# Antibody Fv mutations against a DUF397 domain-containing protein

Target, a DUF397 domain-containing protein from Actinomycetes: MRSVAKFCGQCNCGCPELFVDETAPVERQVVITDDFGQRVEMSLDQFGSIVEAAKSGSLDSLALVH

Starting Fv, with its heavy (HC) and light (LC) chains each numbered sequentially: VH: QVQLKESGPGLVAPSQSLSITCTVSGFSLTSSAIHWVRQPPGKGLEWLGVIAKGRPIRYNSALMSRLSINRDNSKSQVFLKLNSLQTDDTAIYYCARYVDTQDESRFYWGQGTLVTVSA VL: DIQMTQSPASLSASVGETVTITCRASENIFDKLAWYQHKQGKSPQLLVYNADNLAEGVPSRFSGSGSGTQFSLKINSLQPEDFGSYYCQHQFIVPFTFGGGTKLEIK

Folding the sequences together gives this model.
């Protein structure tokens, strides 16, 4: 069980981090943390919706705001 | 040239307060998290709290009624205050920078400062 | 809060022996575990990060393993400079708690 990805922004003040545990209950197989005690748990299906939104280009304007 | 240096009172009487200053250089407090850790003589390391820009300050739950952490970004300083001292608050106190980037997740430690709580 | 249970609390061994120290987390911390060596009068020294990555400058006789809730630090062929205290710490979610420590002494 390992970190899958880090989402580092412009500052060196912490990176949200993505973890996967396929042996966990379905509702908690994906975890995104911050460095300060928060976490978001979701299913692989819910995370797949994020992936599909990115692949479809529906989120591209958020990446271009900079 | 990342550096952290703790400066504390050395000896303090019970029931008083201690204040320790962590002075940093080589990085900005606005882009870093600073943690505090202590080690009582003959005992293990104990996490005390963390301060970072834009985040709630987090404290060790066993000490949070007596503990406060503050910072002054313009002076590059972080402050630890512990009230109502007891003799078992005697410890080496460390400040440490937590670096979390794409390539690295680790602490950079200060030298530590001994605070003795004794009558 | 996530509790870290470290064992053994103390360990006696001779130079040249191999020892293993373990940590158990009260909940899944994935691979977010660090190991430190802590000698009296010095700051904690990082040995291993993210469970099994050796920190720069650390001798290859040190190795970490584990994930999830169970982790180990192994020291092969102990040297005189390896005696001292060892701690695990999780770095998954704040508070970043420590194990209770292992004091490694010369037999």
């Amino acid at each position: 069980m390992r970190s899958v990805a880090k989402f580092c922004g412009q500052c060196n003040c912490g990176c949200p981090e993505l973890f996967v545990d396929e042996t966990a209950p379905v509702e908690r197989q994906v975890v995104i943390t911050d460095d300060f005690g928060q976490r978001v748990e979701m299913s692989l299906d819910q995370f797949g919706s994020i992936v599909e939104a990115a692949k479809s280009g529906s989120l591209d304007s958020l990446a271009l705001v900079h | 040239q990342v550096q952290l240096k703790e400066s504390g009172p050395g000896l303090v009487a019970p029931s008083q307060s201690l204040s320790i200053t962590c002075t940093v250089s080589g990085f900005s407090l606005t882009s870093s998290a600073i943690h505090w850790v202590r080690q009582p003589p003959g005992k293990g390391l104990e996490w005390l709290g963390v301060i970072a820009k834009g985040r709630p300050i987090r404290y060790n739950s066993a000490l949070m009624s007596r503990l406060s952490i503050n910072r002054d970004n313009s002076k590059s300083q972080v402050f630890l205050k512990l009230n109502s001292l007891q003799t078992d608050d005697t410890a080496i106190y460390y400040c440490a920078r937590y670096v979390d980037t794409q390539d690295e997740s680790r602490f950079y430690w200060g030298q530590g400062t001994l605070v003795t709580v004794s009558a | 809060d996530i509790q870290m249970t470290q064992s053994p609390a103390s360990l006696s061994a001779s130079v040249g022996e191999t020892v293993t120290i373990t940590c158990r987390a009260s909940e899944n911390i994935f691979d977010k575990l660090a190991w430190y060596q802590h000698k009296q009068g010095k700051s904690p020294q990082l040995l291993v990060y993210n469970a099994d990555n050796l920190a720069e400058g650390v001798p290859s006789r040190f190795s970490g393993s584990g994930s999830g809730t169970q982790f180990s630090l192994k020291i092969n062929s102990l040297q005189p400079e390896d005696f001292g205290s060892y701690y695990c710490q999780h770095q998954f979610i704040v508070p970043f708690t420590f194990g209770g420590g292992t004091k490694l002494e010369i037999k």

Every structure and binding verdict here is a computed prediction, not a measurement.

## 1. LC F30W

LC Phe30, in CDR-L1, rests against target Met1, Phe19 and Asp21. With tryptophan, predicted binding is much stronger, and this candidate becomes the baseline. The indole keeps those contacts, reaches target Val20 and hydrogen bonds to its backbone. The gain probably comes from a larger ring with an NH donor, which phenylalanine lacks.

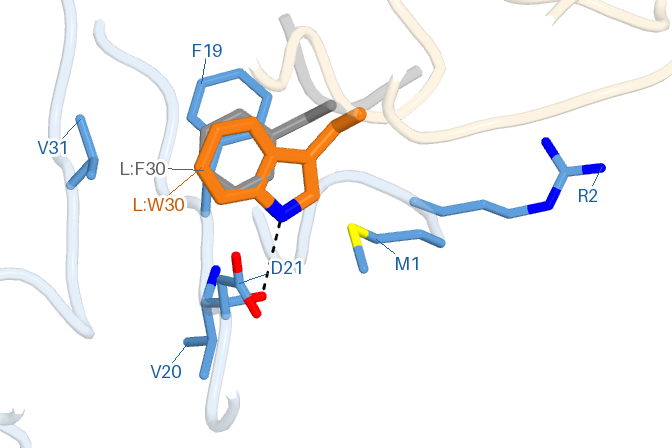
LC F30W beside target Met1, Phe19, Val20 and Asp21, with the old side chain gray, the new one orange and target residues blue. Only one of the repeated predictions is pictured each time, with dashes for its possible hydrogen bonds; the text counts only contacts that most of the models share.

## 2. HC Y98W and HC D100N

In CDR-H3, HC Tyr98 only grazes target Asp35. HC Asp100 forms a salt bridge with target Lys6 and bonds to the Cys15 backbone, but lies near the negative Asp35.

The modelled interface improves, and both mutations join the baseline. Each new residue hydrogen bonds to target Asp35, and HC Asn100 also bonds to target Lys6. Replacing charge repulsion with hydrogen bonds plausibly helps, though neither mutation can be credited alone.

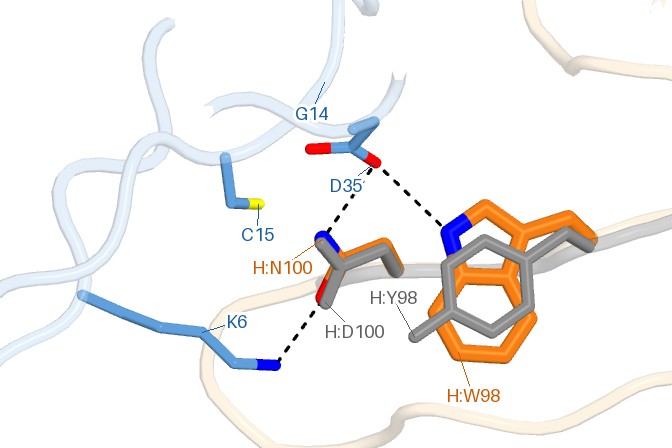
HC Y98W and HC D100N with target Lys6, Cys15 and Asp35.

## 3. LC D31Y

LC Asp31, in CDR-L1, makes a salt bridge with target Arg2 and a backbone hydrogen bond with Met1. Tyrosine is predicted to be harmful and is not kept. It bonds to target Ser3 and Glu17 instead, while LC Ser67 loses target Met1 and LC Lys32 stops packing against target Glu17. The new bonds apparently do not repay these losses and the missing charge pair.

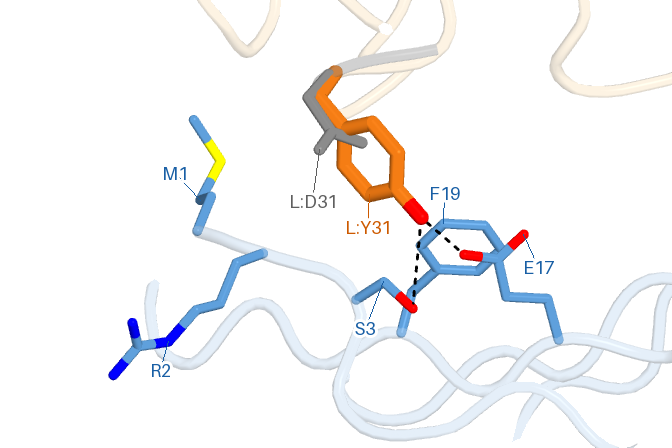
LC D31Y with target Met1, Arg2, Ser3 and Glu17.

## 4. HC S31D and LC F92G

HC Ser31, in CDR-H1, brushes target Asn12, while LC Phe92, in CDR-L3, lies against target Phe19 and Thr33. The candidate is predicted to bind far more weakly, so the baseline stands.

Both new residues make only marginal contact. The hydrogen bonds from LC Asn28 to target Asp21 and from LC Trp30 to target Val20 also vanish. Stripping an aromatic ring from the target's strands is the likelier cause, although the pair does not isolate it.

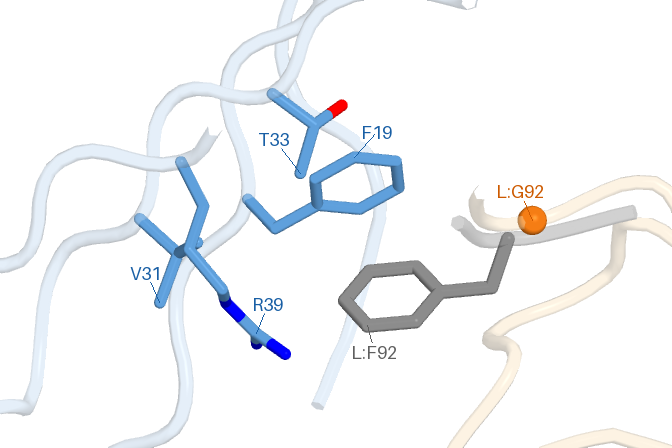
LC F92G with target Phe19, Val31 and Thr33.

## 5. HC N100V and LC V94Y

HC Asn100 hydrogen bonds to target Lys6 and Asp35, and LC Val94, in CDR-L3, touches target Phe36. Predicted binding is much weaker, and the pair is dropped. The modelled complex is too uncertain to show new contacts. Valine's side chain cannot hydrogen bond and tyrosine may crowd target Phe36, but both explanations are conjecture.

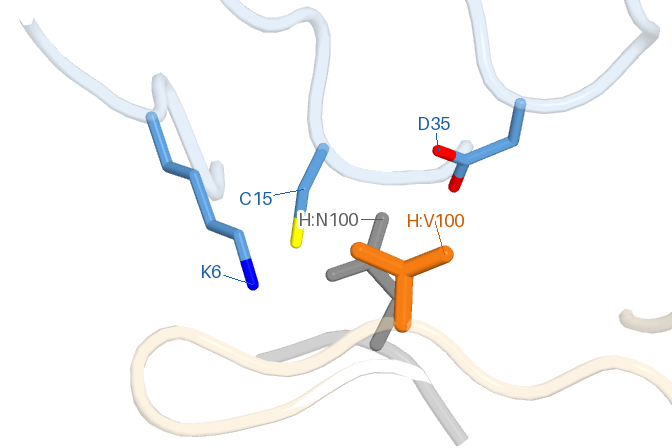
HC N100V with target Lys6, Cys15 and Asp35.

## 6. HC N100D and LC W30F

These reversions replace HC Asn100, which links target Lys6 and Asp35, and LC Trp30, which bonds to the target Val20 backbone. The modelled interface deteriorates sharply, and neither is kept.

HC Asp100 regains its salt bridge to target Lys6 but again faces the like charge of Asp35. LC Phe30 loses target Val20, and LC Ser67 loses target Met1. The result fits a preference for hydrogen bond donors at both mutated positions.

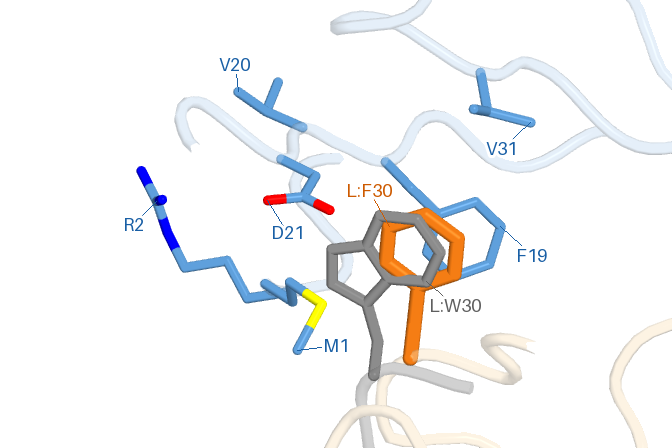
LC W30F with target Phe19, Val20, Asp21 and Val31.

## 7. HC W98F and LC W30F

HC Trp98 hydrogen bonds to target Asp35, as LC Trp30 does to the target Val20 backbone. Phenylalanine at both sites is predicted to be harmful, leaving the baseline unchanged. Both bonds disappear, as does one from HC Ser105 to target Lys6, and HC Phe98 hardly reaches the target. An aromatic ring alone seems a poor substitute for indole, though each site's share is unknown.

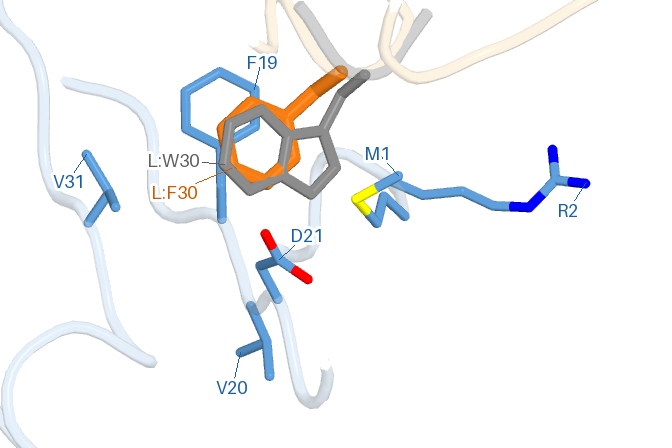
LC W30F with target Met1, Phe19, Val20 and Asp21.

## 8. HC T101L and LC F92Y

HC Thr101, in CDR-H3, bonds through its backbone to target Lys6, and LC Phe92 covers target Phe19 and Thr33. This candidate is predicted to bind much more weakly and is set aside.

Those contacts survive, and HC Leu101 adds packing against target Asn12. However, LC Asn28 and LC Trp30 lose their hydrogen bonds to target Asp21 and Val20. The added hydroxyl may disturb neighbouring CDR-L1, but the leucine could also contribute.

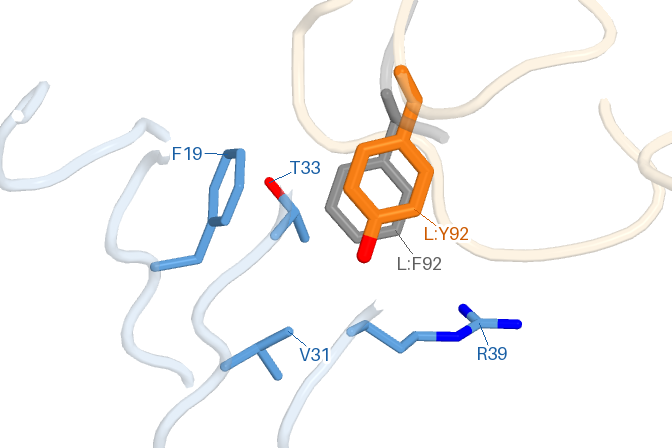
LC F92Y with target Phe19, Val31 and Thr33.

## 9. HC T101Q and LC N28S

HC Thr101 holds target Lys6 through its own backbone, while LC Asn28, in CDR-L1, hydrogen bonds to target Asp21. The pair is predicted to be very harmful and is discarded.

HC Gln101 keeps the backbone bond and adds a bond to target Asn12, but HC Trp98 loses its bond to target Asp35. LC Ser28 is probably too short to reach target Asp21. Either loss could matter.

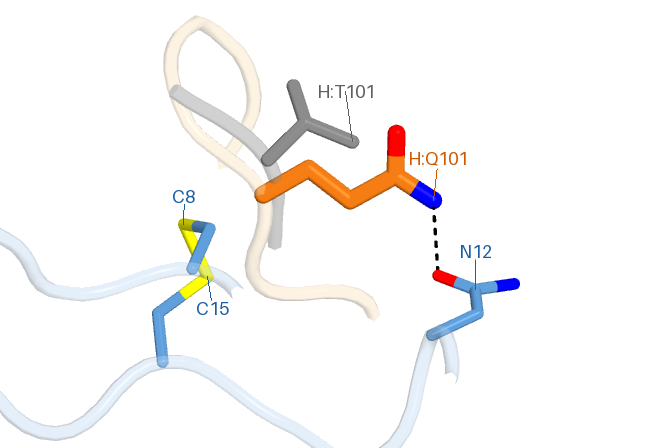
HC T101Q with target Cys8, Asn12 and Cys15.

## 10. HC T101R

HC Thr101, with its backbone bond to target Lys6, now changes alone. Predicted binding is weaker with arginine, so threonine stays. The bond persists and no new contact appears, leaving the decline unexplained by the contacts.

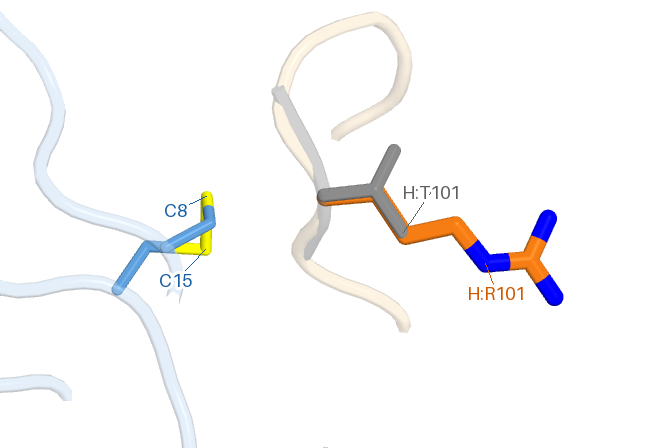
HC T101R with target Cys8 and Cys15.

## 11. HC N100D and LC I93T

HC Asn100 bonds to target Lys6 and Asp35, and LC Ile93, in CDR-L3, leans on target Gly37 and Arg39. The modelled interface deteriorates, and the baseline holds. HC Asp100 restores the salt bridge to target Lys6 along with the like charge beside Asp35, while LC Thr93 only skims the surface. Repulsion and reduced packing may both contribute.

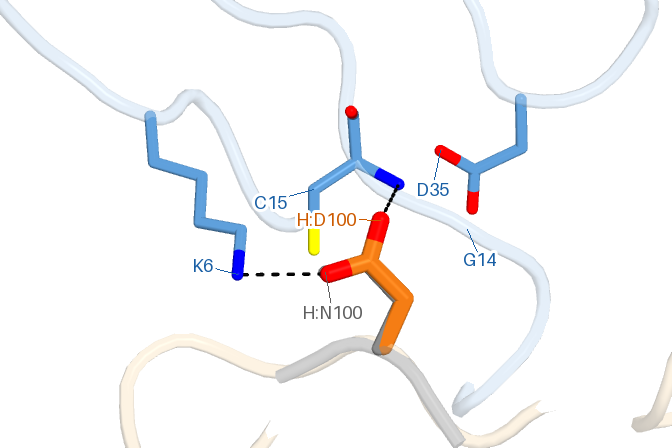
HC N100D with target Lys6, Cys15 and Asp35.

## 12. LC N53S and LC V94I

LC Asn53, in CDR-L2, has faint contact with target Arg2, and LC Val94 sits against target Phe36. The pair is predicted to be harmless but brings no clear gain and is not adopted. LC Ser53 makes no lasting contact, while LC Ile94 still meets target Phe36, which suggests room for a slightly larger aliphatic group.

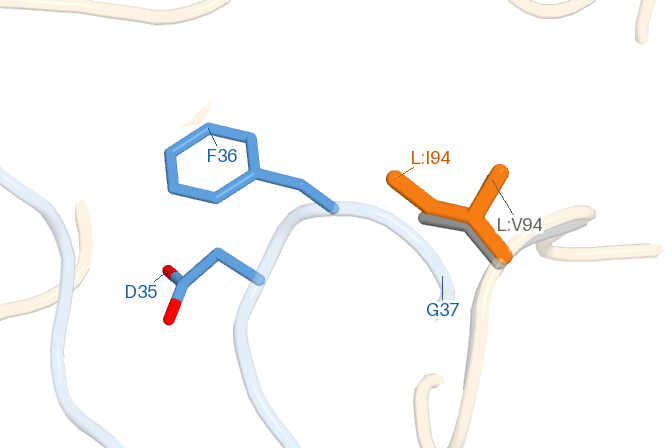
LC V94I with target Asp35, Phe36 and Gly37.

## 13. LC N53G

Glycine replaces LC Asn53, which just reaches target Arg2. Predicted binding is essentially unchanged, and the baseline is retained. LC Gly53 has no stable contact with the target, so this side chain probably contributes little.

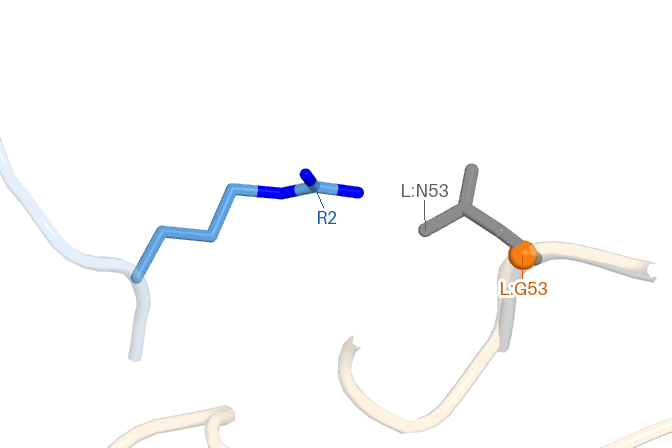
LC N53G with target Arg2.

## 14. HC S32N and LC F96Y

Neither HC Ser32, in CDR-H1, nor LC Phe96, in CDR-L3, touches the target consistently. The candidate is predicted to bind more tightly and becomes the baseline.

HC Asn32 hydrogen bonds to target Asn12, as the backbones of HC Trp98 and HC Asn100 now do too. LC Tyr96 only grazes target Asp35. The network around target Asn12 is the likelier source of the gain, but the mutations are not tested separately.

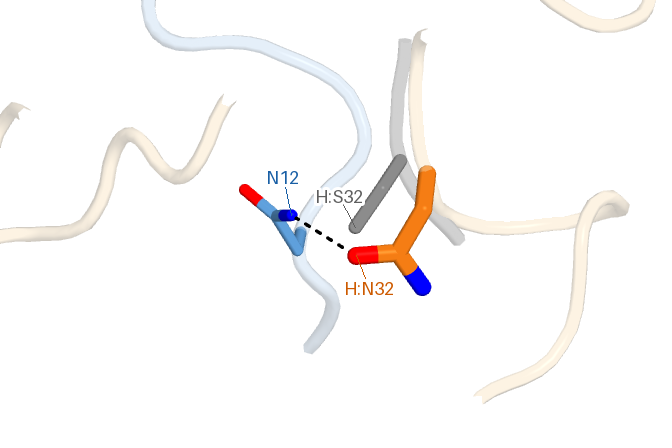
HC S32N with target Asn12.

## 15. LC F92Y

LC Phe92, lying across target Phe19 and Thr33, becomes tyrosine with no accompanying mutation. Predicted binding is weaker, so phenylalanine remains.

LC Tyr92 preserves the packing and adds a hydrogen bond to target Arg39. Yet LC Asn28 and LC Trp30 lose their bonds to target Asp21 and Val20, as in candidates 4 and 8. Phenylalanine may therefore help seat CDR-L1 in a way that neither glycine nor tyrosine does.

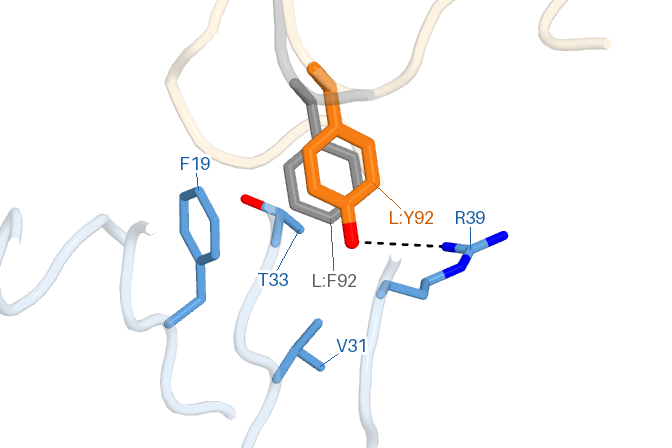
LC F92Y with target Phe19, Thr33 and Arg39.

## 16. HC N32I and HC R55S

HC Asn32 bonds to target Asn12. HC Arg55, in CDR-H2, forms a salt bridge with target Asp34 and lies against Phe36. The modelled interface deteriorates greatly, and the pair is rejected.

Neither replacement keeps a steady contact. The CDR-H3 backbone bonds to target Asn12 disappear, as does the bond from HC Arg58 to the target Phe36 backbone. Two anchors appear to fail together, and their costs cannot be separated.

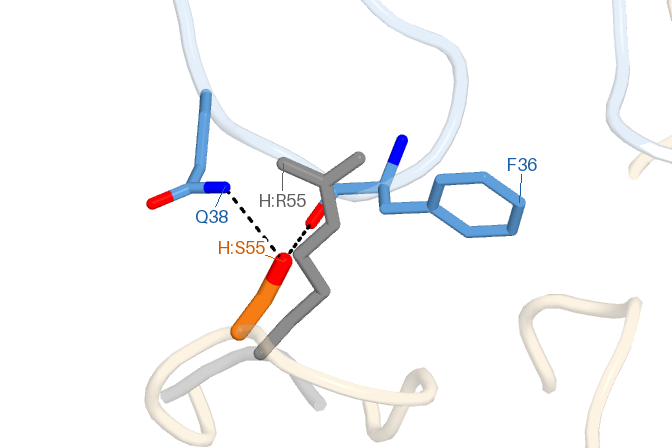
HC R55S with target Phe36 and Gln38, the old binder superimposed on the new pose.

## Final design

Candidate 14 is the best overall, with much stronger predicted binding than the start and a confidently modelled interface. It carries HC S32N, HC Y98W, HC D100N, LC F30W and LC F96Y.

Final sequence: VH: QVQLKESGPGLVAPSQSLSITCTVSGFSLTSNAIHWVRQPPGKGLEWLGVIAKGRPIRYNSALMSRLSINRDNSKSQVFLKLNSLQTDDTAIYYCARWVNTQDESRFYWGQGTLVTVSA VL: DIQMTQSPASLSASVGETVTITCRASENIWDKLAWYQHKQGKSPQLLVYNADNLAEGVPSRFSGSGSGTQFSLKINSLQPEDFGSYYCQHQFIVPYTFGGGTKLEIK

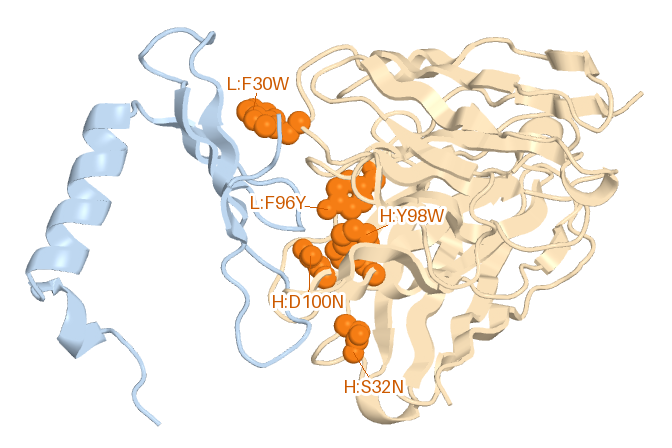
The whole final complex, with the target pale blue, the binder pale orange and side chains that differ from the start as orange spheres.

## What the predictions favor

Against the target's strands, the predictions favor tryptophan at LC 30, which covers target Phe19 and bonds to the Val20 backbone, and phenylalanine at LC 92, over target Phe19 and Thr33. Polar partners surround these rings: LC Asn28 for target Asp21, LC Asp31 for target Arg2 and LC Lys32 for target Glu17.

Against the target's loops, they favor neutral hydrogen bonding side chains: HC Trp98 and HC Asn100 at target Asp35, and HC Asn32 at target Asn12. They also favor keeping a positive HC Arg55 beside target Asp34, and valine or isoleucine at LC 94 against target Phe36. These loop preferences rest on paired mutations, so each is less certain individually.

The models argue against an acid at HC 100, glycine or tyrosine at LC 92, tyrosine at LC 31 and longer side chains in place of HC Thr101. LC 53 tolerates smaller residues. A new hydrogen bond is not expected to help when it costs the established ones around CDR-L1.